# Editing a minibinder against a sensory rhodopsin transducer

The target is a sensory rhodopsin transducer from Bacillota, or possibly one domain of it.

Target sequence: MQETTYSRWLISDMYYPSESIEGPIKSHEAICVLNTNDQDAGLTITLYFEDREPMQLAPQRCPARRNVHIRMDEARTADGSGVPMDTPYAAVVESTQPVAVQYSRADARQRALGIMTTIAQPMG

The site spans strands and loops, mixing nonpolar side chains, charged groups and accessible backbone. A 68-residue minibinder meets it mainly through two helices.

Starting binder: HLLSLEELLAIVFRSFLRSVGEILESAPDYTPEELAFRMADKLKRFRSQAKIVVRIHEDQEREARAAQ

Folding the sequences together gives this model.
């Protein structure tokens, strides 16, 4: 039996391009969290890279019975560092409540817009 | 419930195959240059993602030992 909500999630293929061609949509990514519980979910998001130390974002929250979209172009560590552009990375999302996690990306480096949405992979 | 390295690598491989399939399904909407760019870009990220999950696995093992 496979559960659809978990406390720990992996997003393995993340990438924030610095370039966007001229147009109404710019390249961006979002982590989307759905909290169906009656309690707020505290979220700890750690980014992993090939050859630099992991980066933990400032604490995030998803209120009870709500969803949130965490834009990676707006996300910061507690000391103000942003997600590096043009750098492959992965995210581990940990939650104080069981939640559902999705990832979306709009890649505007070409005239044909690249859109991808995927459910994150549960980590146990 | 920590995932093994093999399970993490399987996640990366399945994600790669799905992405390749999606790019190919959308191929009629792309010029040859656009298609080649998307494929090359995904291949480059796939190599990096395999290495990244090794880092996640190593971090999980360190954390588990520190909790003992």
């Amino acid at each position: 039996m496979q559960e659809t909500t978990y406390s720990r999630w992996l997003i393995s293929d993340m990438y924030y391009p610095s370039e966007s061609i001229e147009g109404p949509i710019k390249s961006h990514e979002a982590i989307c969290v759905l909290n169906t519980n009656d309690q707020d979910a505290g979220l700890t998001i750690t980014l992993y890279f090939e050859d630099r130390e992991p980066m933990q974002l400032a604490p995030q929250r998803c209120p009870a019975r709500r969803n949130v979209h965490i834009r990676m172009d707006e996300a910061r560590t507690a000391d103000g560092s942003g997600v590096p552009m043009d750098t492959p990375y992965a995210a581990v999302v940990e939650s104080t409540q069981p939640v559902a996690v999705q990832y979306s990306r709009a890649d505007a480096r070409q005239r044909a817009l690249g859109i991808m949405t995927t459910i994150a992979q549960p980590m146990g | 419930h920590l995932l093994s390295l093999e399970e993490l690598l399987a996640i990366v491989f399945r994600s790669f195959l799905r992405s390749v399939g999606e790019i190919l399904e959308s191929a009629p909407d792309y010029t040859p240059e656009e298609l080649a760019f998307r494929m090359a870009d995904k291949l480059k990220r796939f190599r990096s993602q395999a290495k990244i999950v090794v880092r996640i696995h190593e971090d999980q093992e360190r954390e588990a030992r520190a909790a003992q």

All structures and binding effects here are computed, and however plausible, none has been measured. Each variant is compared with the reference, the best design so far, and every edit is to the binder.

## S26Q + Q49S

Q: What happens when serine and glutamine trade places between the helices?

A: S26Q + Q49S is predicted to boost binding. In helix 1, S26 has no lasting contact, whereas the longer Q26 hydrogen-bonds to the backbone of target I115. In helix 2, Q49 rests against target S12 and D13, while the shorter S49 hydrogen-bonds to the S12 backbone. Each length may better suit the distance to the backbone, though neither edit is tested alone. This variant becomes the reference.

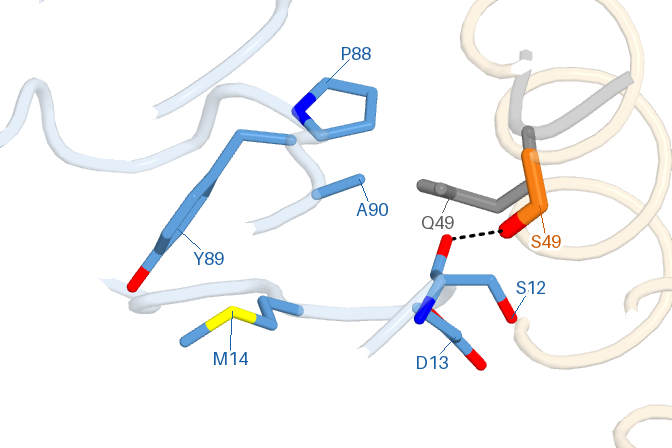
Q49S near target S12, D13 and P88, with the old side chain gray, the new one orange and target residues blue. Each close-up shows one of several predicted models, with close polar atoms joined by dashes; some don't hold up in repeat predictions, and the text doesn't count them.

## E22P + Q26A + F37R

Q: How do proline and alanine in helix 1 fare with arginine in helix 2?

A: With E22P + Q26A + F37R, predicted binding is much weaker. In the reference, E22 grazes target M116 and T117, Q26 bonds to the target's I115 backbone, and F37 lies against target R109 and Q110. The variant cannot be placed reliably, so its contacts are unknown. Proline may disturb the helix, alanine has no side-chain group for hydrogen bonding, and arginine may repel target R109. The reference stays.

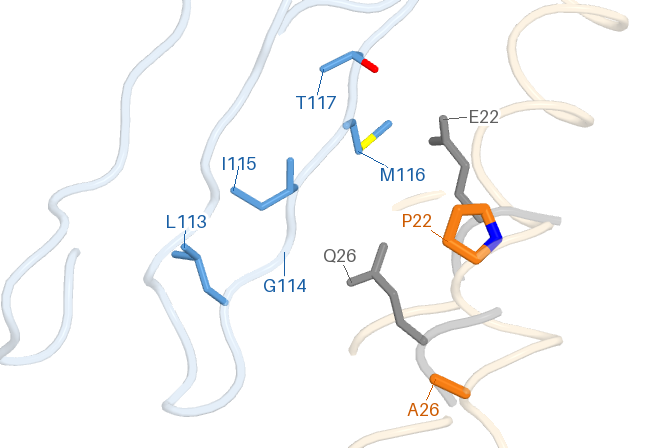
Q26A and E22P, overlaid on the reference pose, near target I115, M116 and T117.

## L3A + R14E + E34Y

Q: What follows from trimming a leucine, reversing a charge and adding a ring?

A: L3A + R14E + E34Y is predicted to diminish binding sharply. Beforehand, L3 in the opening loop meets target M123, R14 in helix 1 brushes target Q121, and E34 in helix 2 sits against target Q110. No dependable bound arrangement emerges afterward, so the contacts cannot single out a cause. The edits are dropped.

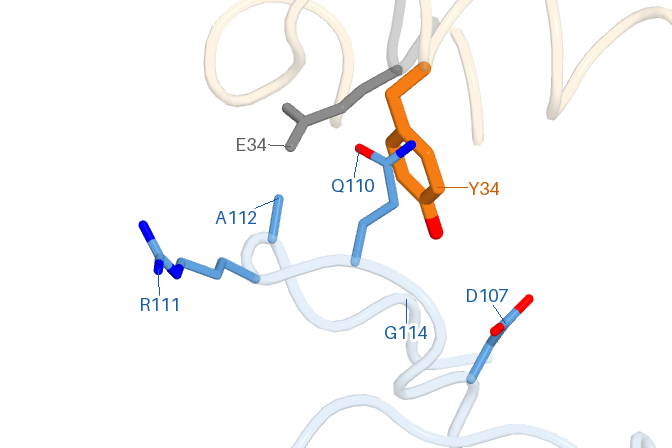
E34Y beside target Q110, R111 and A112.

## R38H + K42R + I52V

Q: How does helix 2 respond to histidine, arginine and valine?

A: Predicted binding is far weaker for R38H + K42R + I52V. R38 forms a salt bridge with target D107 and hydrogen-bonds to the backbone of target D107 and A112. H38 keeps the A112 bond and rests against target Q110 and G114, but loses D107. R42 preserves the salt bridge from K42 to target D13. V52 stays in the patch that I52 occupies around target Y48, F49 and Y89, exchanging target P88 for A90. The shorter, mostly neutral histidine is a plausible cause, but the effects are not separated. The reference stands.

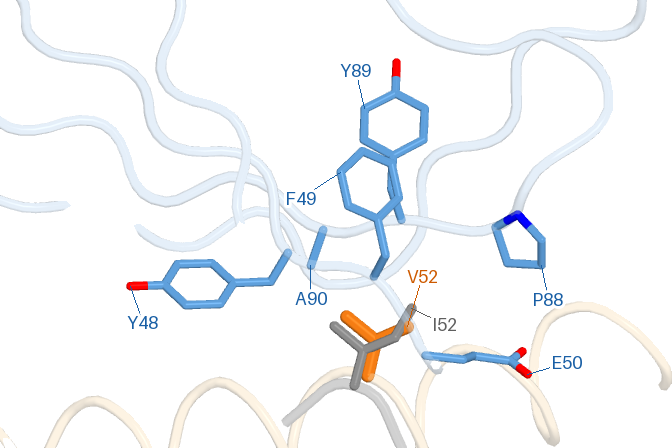
I52V among target Y48, F49, P88, Y89 and A90.

## L3V + Y30K + E33Y

Q: What comes of editing the loops and the start of helix 2?

A: L3V + Y30K + E33Y is predicted to diminish binding greatly. V3 meets target M123 as L3 does, and binder position 33 only skims target Q110 either way. Y30, between the helices, leans on target A112, which K30 hardly reaches. Elsewhere, binder R18 loses its hydrogen bond to target T118, while binder K51 gains a salt bridge to target E50. Losing the ring's packing at position 30 may contribute. None of these edits is kept.

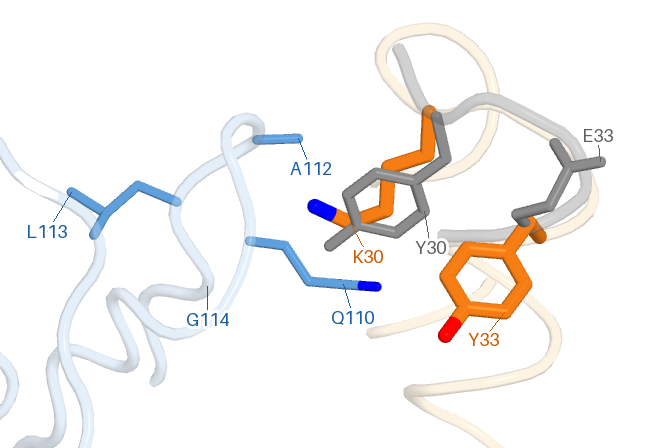
Y30K and E33Y near target Q110, A112 and L113.

## E22Q

Q: What does exchanging an acid for its amide do in helix 1?

A: E22Q makes predicted binding stronger. E22 makes only glancing contact with target M116 and T117, whereas Q22 settles against M116 and hydrogen-bonds to the T117 backbone. Glutamine can donate a hydrogen bond and has no charge to bury beside methionine, which probably suits this strand. Q22 joins the reference.

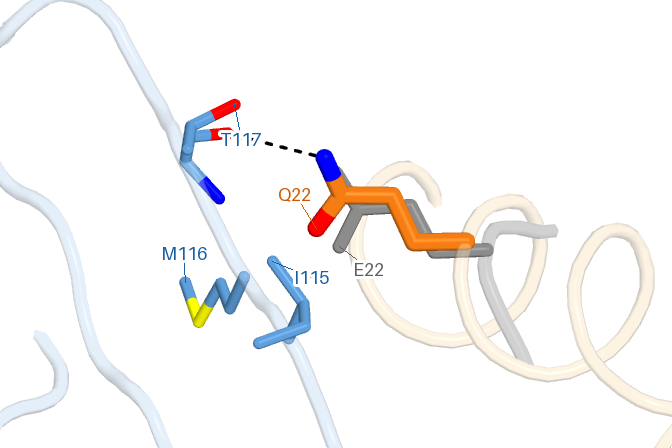
E22Q beside target I115, M116 and T117.

## Q22M + S48G

Q: What about methionine at that position, with glycine in helix 2?

A: Q22M + S48G leaves predicted binding much weaker. In the reference, Q22 bonds to the target's T117 backbone, and S48 bonds to target E50 while touching target P88. The variant has no trustworthy placement. Neither replacement can make those side-chain bonds, and glycine may also loosen the helix. Both edits are discarded.

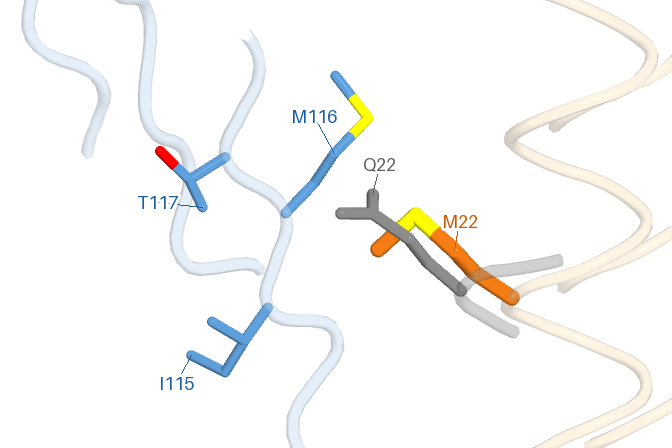
Q22M beside target I115, M116 and T117.

## R38H + R45N + I52V

Q: How do H38 and V52 fare alongside asparagine at binder position 45?

A: R38H + R45N + I52V is predicted to diminish binding. H38 again gives up the hold of R38 on target D107. R45 lies against target D13 and Y15, which N45 scarcely reaches, and V52 loses the contacts of I52 with target P88 and Y89. The recurring loss casts suspicion on R38H and I52V without distinguishing them. The reference is unchanged.

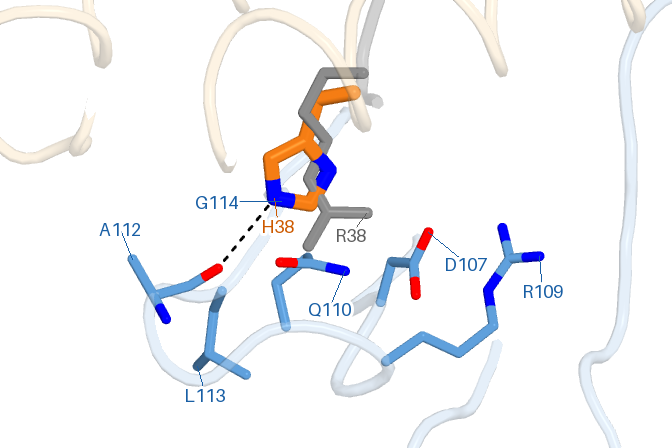
R38H near target D107, Q110, A112 and G114.

## D29E

Q: Does lengthening an acid at the end of helix 1 matter?

A: D29E leaves predicted binding about the same. D29 just brushes target R111 and A112, and E29 brushes only A112. Keeping the charge at such a peripheral position probably changes little. The reference retains D29.

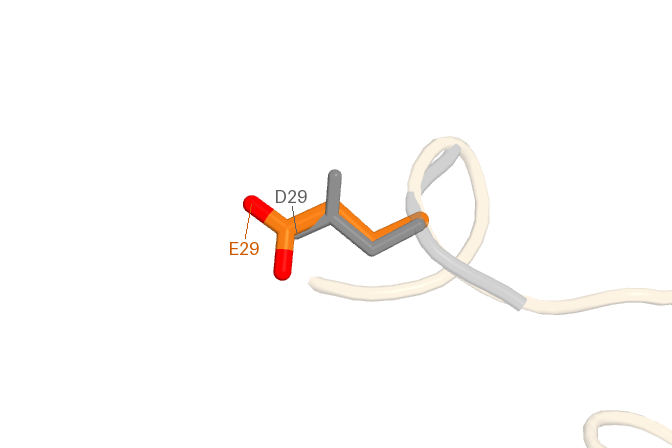
D29E, with no target residue close enough to be drawn.

## I11T + E34Y + I52Y

Q: What happens with threonine in helix 1 and tyrosines in helix 2?

A: For I11T + E34Y + I52Y, predicted binding is far weaker. In the reference, I11 nestles against target L10 and Q121, E34 meets target Q110, and I52 sits in the target's aromatic patch. The variant's bound position is too uncertain to read contacts from. Threonine may offer too little nonpolar surface, and either tyrosine may crowd its neighbors. The edits are set aside.

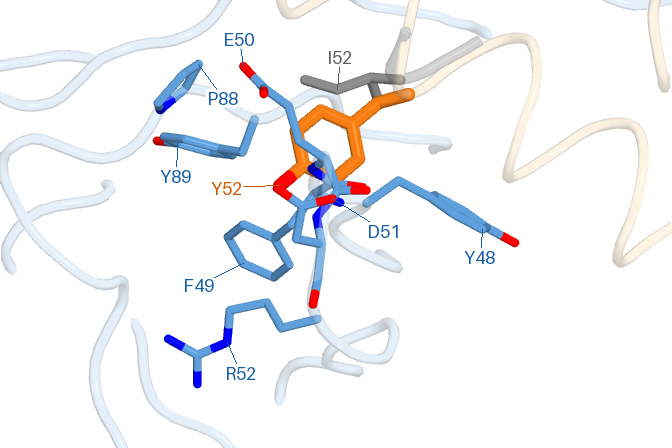
I52Y, overlaid on the reference pose, among target Y48, F49, P88 and Y89.

## Q22H + D41N + D59E

Q: How do polar swaps across both helices play out?

A: Q22H + D41N + D59E is predicted to diminish binding substantially. H22 loses the grip of Q22 on target M116 and T117. In helix 2, neutral N41 lacks the salt bridge from D41 to target R109, and E59 touches target Y48 without the hydrogen bond of D59. Binder R38 also loses its bond to the target's D107 backbone. Shape and charge seem to matter beyond polarity alone, though each edit's share is unknown. The reference holds.

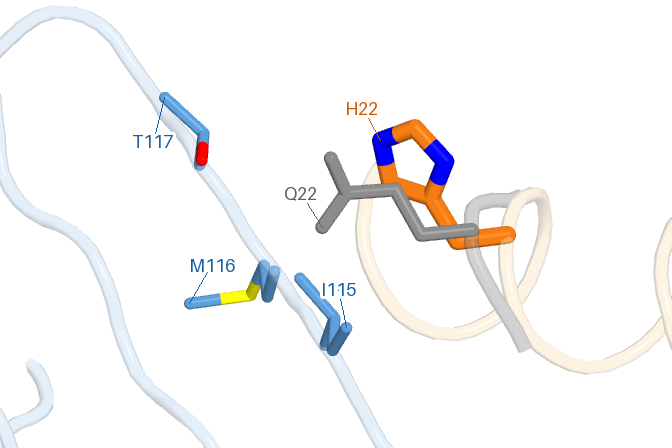
Q22H beside target I115, M116 and T117.

## L3F + D41Q + I52M

Q: What do phenylalanine in the opening loop and glutamine and methionine in helix 2 bring?

A: Predicted binding is much weaker with L3F + D41Q + I52M. F3 adds target P122 to the M123 contact that L3 makes. Q41 replaces the salt bridge to target R109 with a hydrogen bond. M52 remains in the aromatic patch, trading target E50 for A90. The lost charge pairing or methionine's flexibility may outweigh the added contact. Nothing is carried forward.

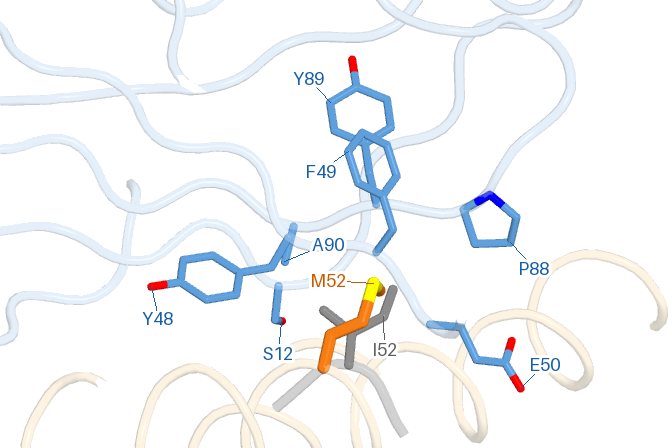
I52M among target Y48, F49, P88, Y89 and A90.

## H1Q + F37H + I56A

Q: What is the effect of editing the first residue and two nonpolar positions in helix 2?

A: H1Q + F37H + I56A is predicted to diminish binding steeply. Q1 loses the faint contact of H1 with target M123. H37 keeps target Q110 but, unlike F37, misses target R109. A56 still meets target Y48, with a smaller side chain than I56. Binder R38 also loosens its hold on target D107. Reduced nonpolar packing is a reasonable, unproven explanation. The reference remains.

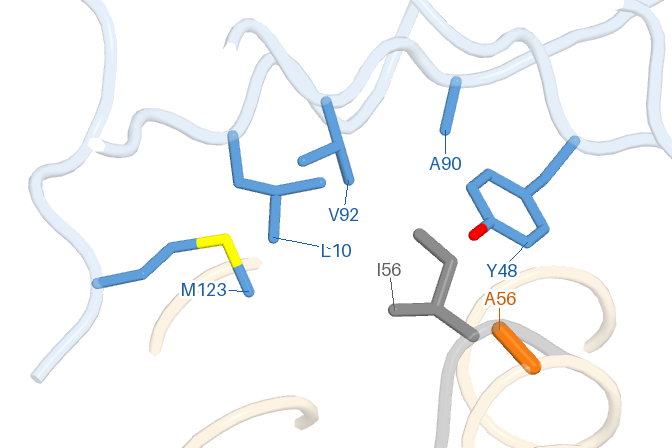
I56A near target L10, Y48 and V92.

## V12A + F13R + E63R

Q: What happens when residues with little or no target contact change?

A: V12A + F13R + E63R is predicted to boost binding. In helix 1, A12 grazes target S12 as V12 does, and neither F13 nor R13 engages the target steadily. In helix 2, R63 lightly touches target Y48 and E94, where E63 has no stable contact. Binder R45 gains a salt bridge to target D13 but also nears the like-charged target R105. Charge matching may help, although the contacts do not clearly explain the gain. All three edits enter the reference.

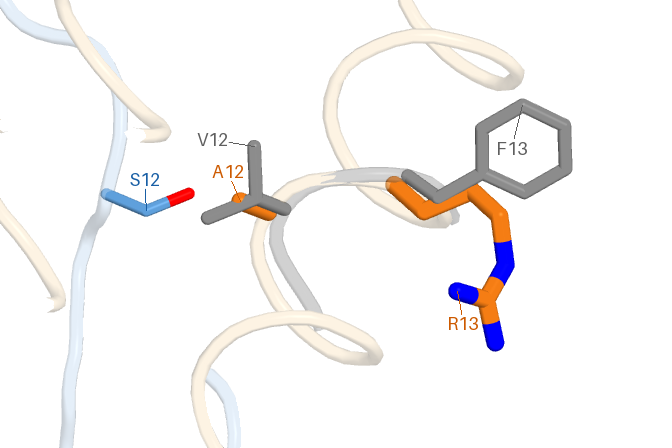
V12A and F13R with target S12.

## L2V + S15T + F46Y

Q: How do conservative edits in the opening loop and both helices fare?

A: Predicted binding is stronger with L2V + S15T + F46Y. In helix 1, S15 only skims target S12 and D13, whereas T15 hydrogen-bonds to S12. Binder positions 2 and 46 have no persistent target contact before or after. Binder Q22 adds a hydrogen bond to target T117, while binder R45 loses both its salt bridge to target D13 and its proximity to target R105. Threonine's branching may orient its hydroxyl, but the credit belongs to the set. This variant becomes the reference.

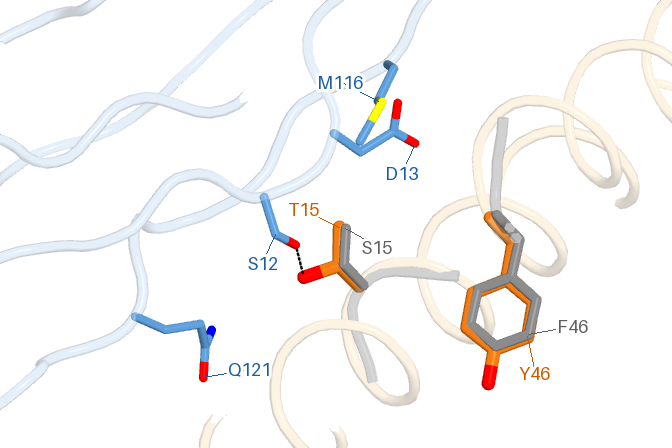
S15T and F46Y with target S12, D13, M116 and Q121.

## I56D

Q: What does aspartate do in place of an isoleucine late in helix 2?

A: I56D is predicted to diminish binding greatly. Both residues lie against target Y48, but aspartate puts a charge beside its ring, probably at a cost in lost hydration and nonpolar packing. Elsewhere, binder Q22 trades a hydrogen bond to target T117 for contact with target M116, and binder R55 gains a bond to the backbone of target R52. The reference keeps I56.

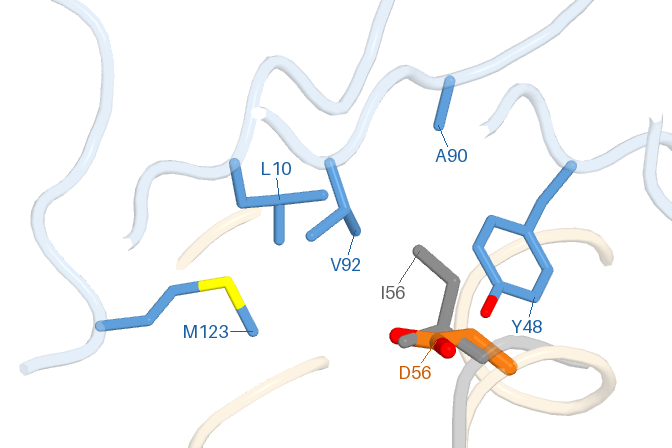
I56D near target L10, Y48 and V92.

## The resulting design

The best design carries L2V + V12A + F13R + S15T + E22Q + S26Q + F46Y + Q49S + E63R, and its predicted binding is far stronger than the starting binder's.

Final binder: HVLSLEELLAIARRTFLRSVGQILEQAPDYTPEELAFRMADKLKRYRSSAKIVVRIHEDQERRARAAQ

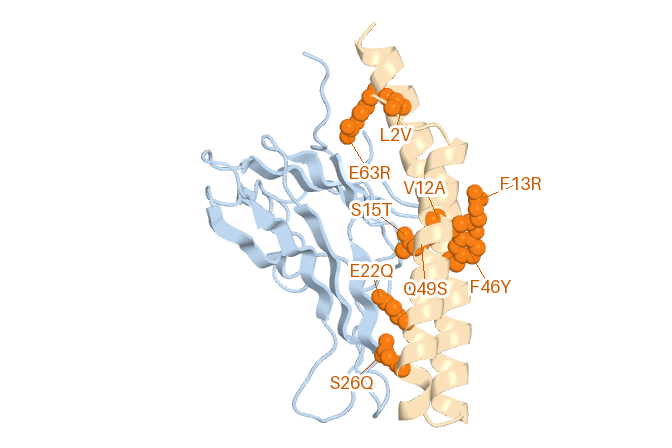
The whole final complex, with the target pale blue, the binder pale orange and side chains that differ from the start as orange spheres.

## What this target wants from a binder

The predictions favor neutral hydrogen-bonding side chains of suitable reach: binder Q22 at target T117, Q26 at the target's I115 backbone, and binder T15 and S49 at target S12. Only Q22 is supported by an isolated edit.

Along helix 2, they favor complementary charges, with binder R38 facing target D107, D41 facing target R109 and K42 facing target D13. Farther along, they favor branched nonpolar side chains, binder I52 and I56, against the aromatic patch around target Y48, whose hydrogen-bond partner is binder D59. Binder L3, I11, Y30 and F37 supply further packing.

The clearest thing to avoid is aspartate at binder position 56. Combined edits also argue, less directly, against removing the charges at binder positions 38 and 41, reshaping I52, or putting proline or glycine within the helices.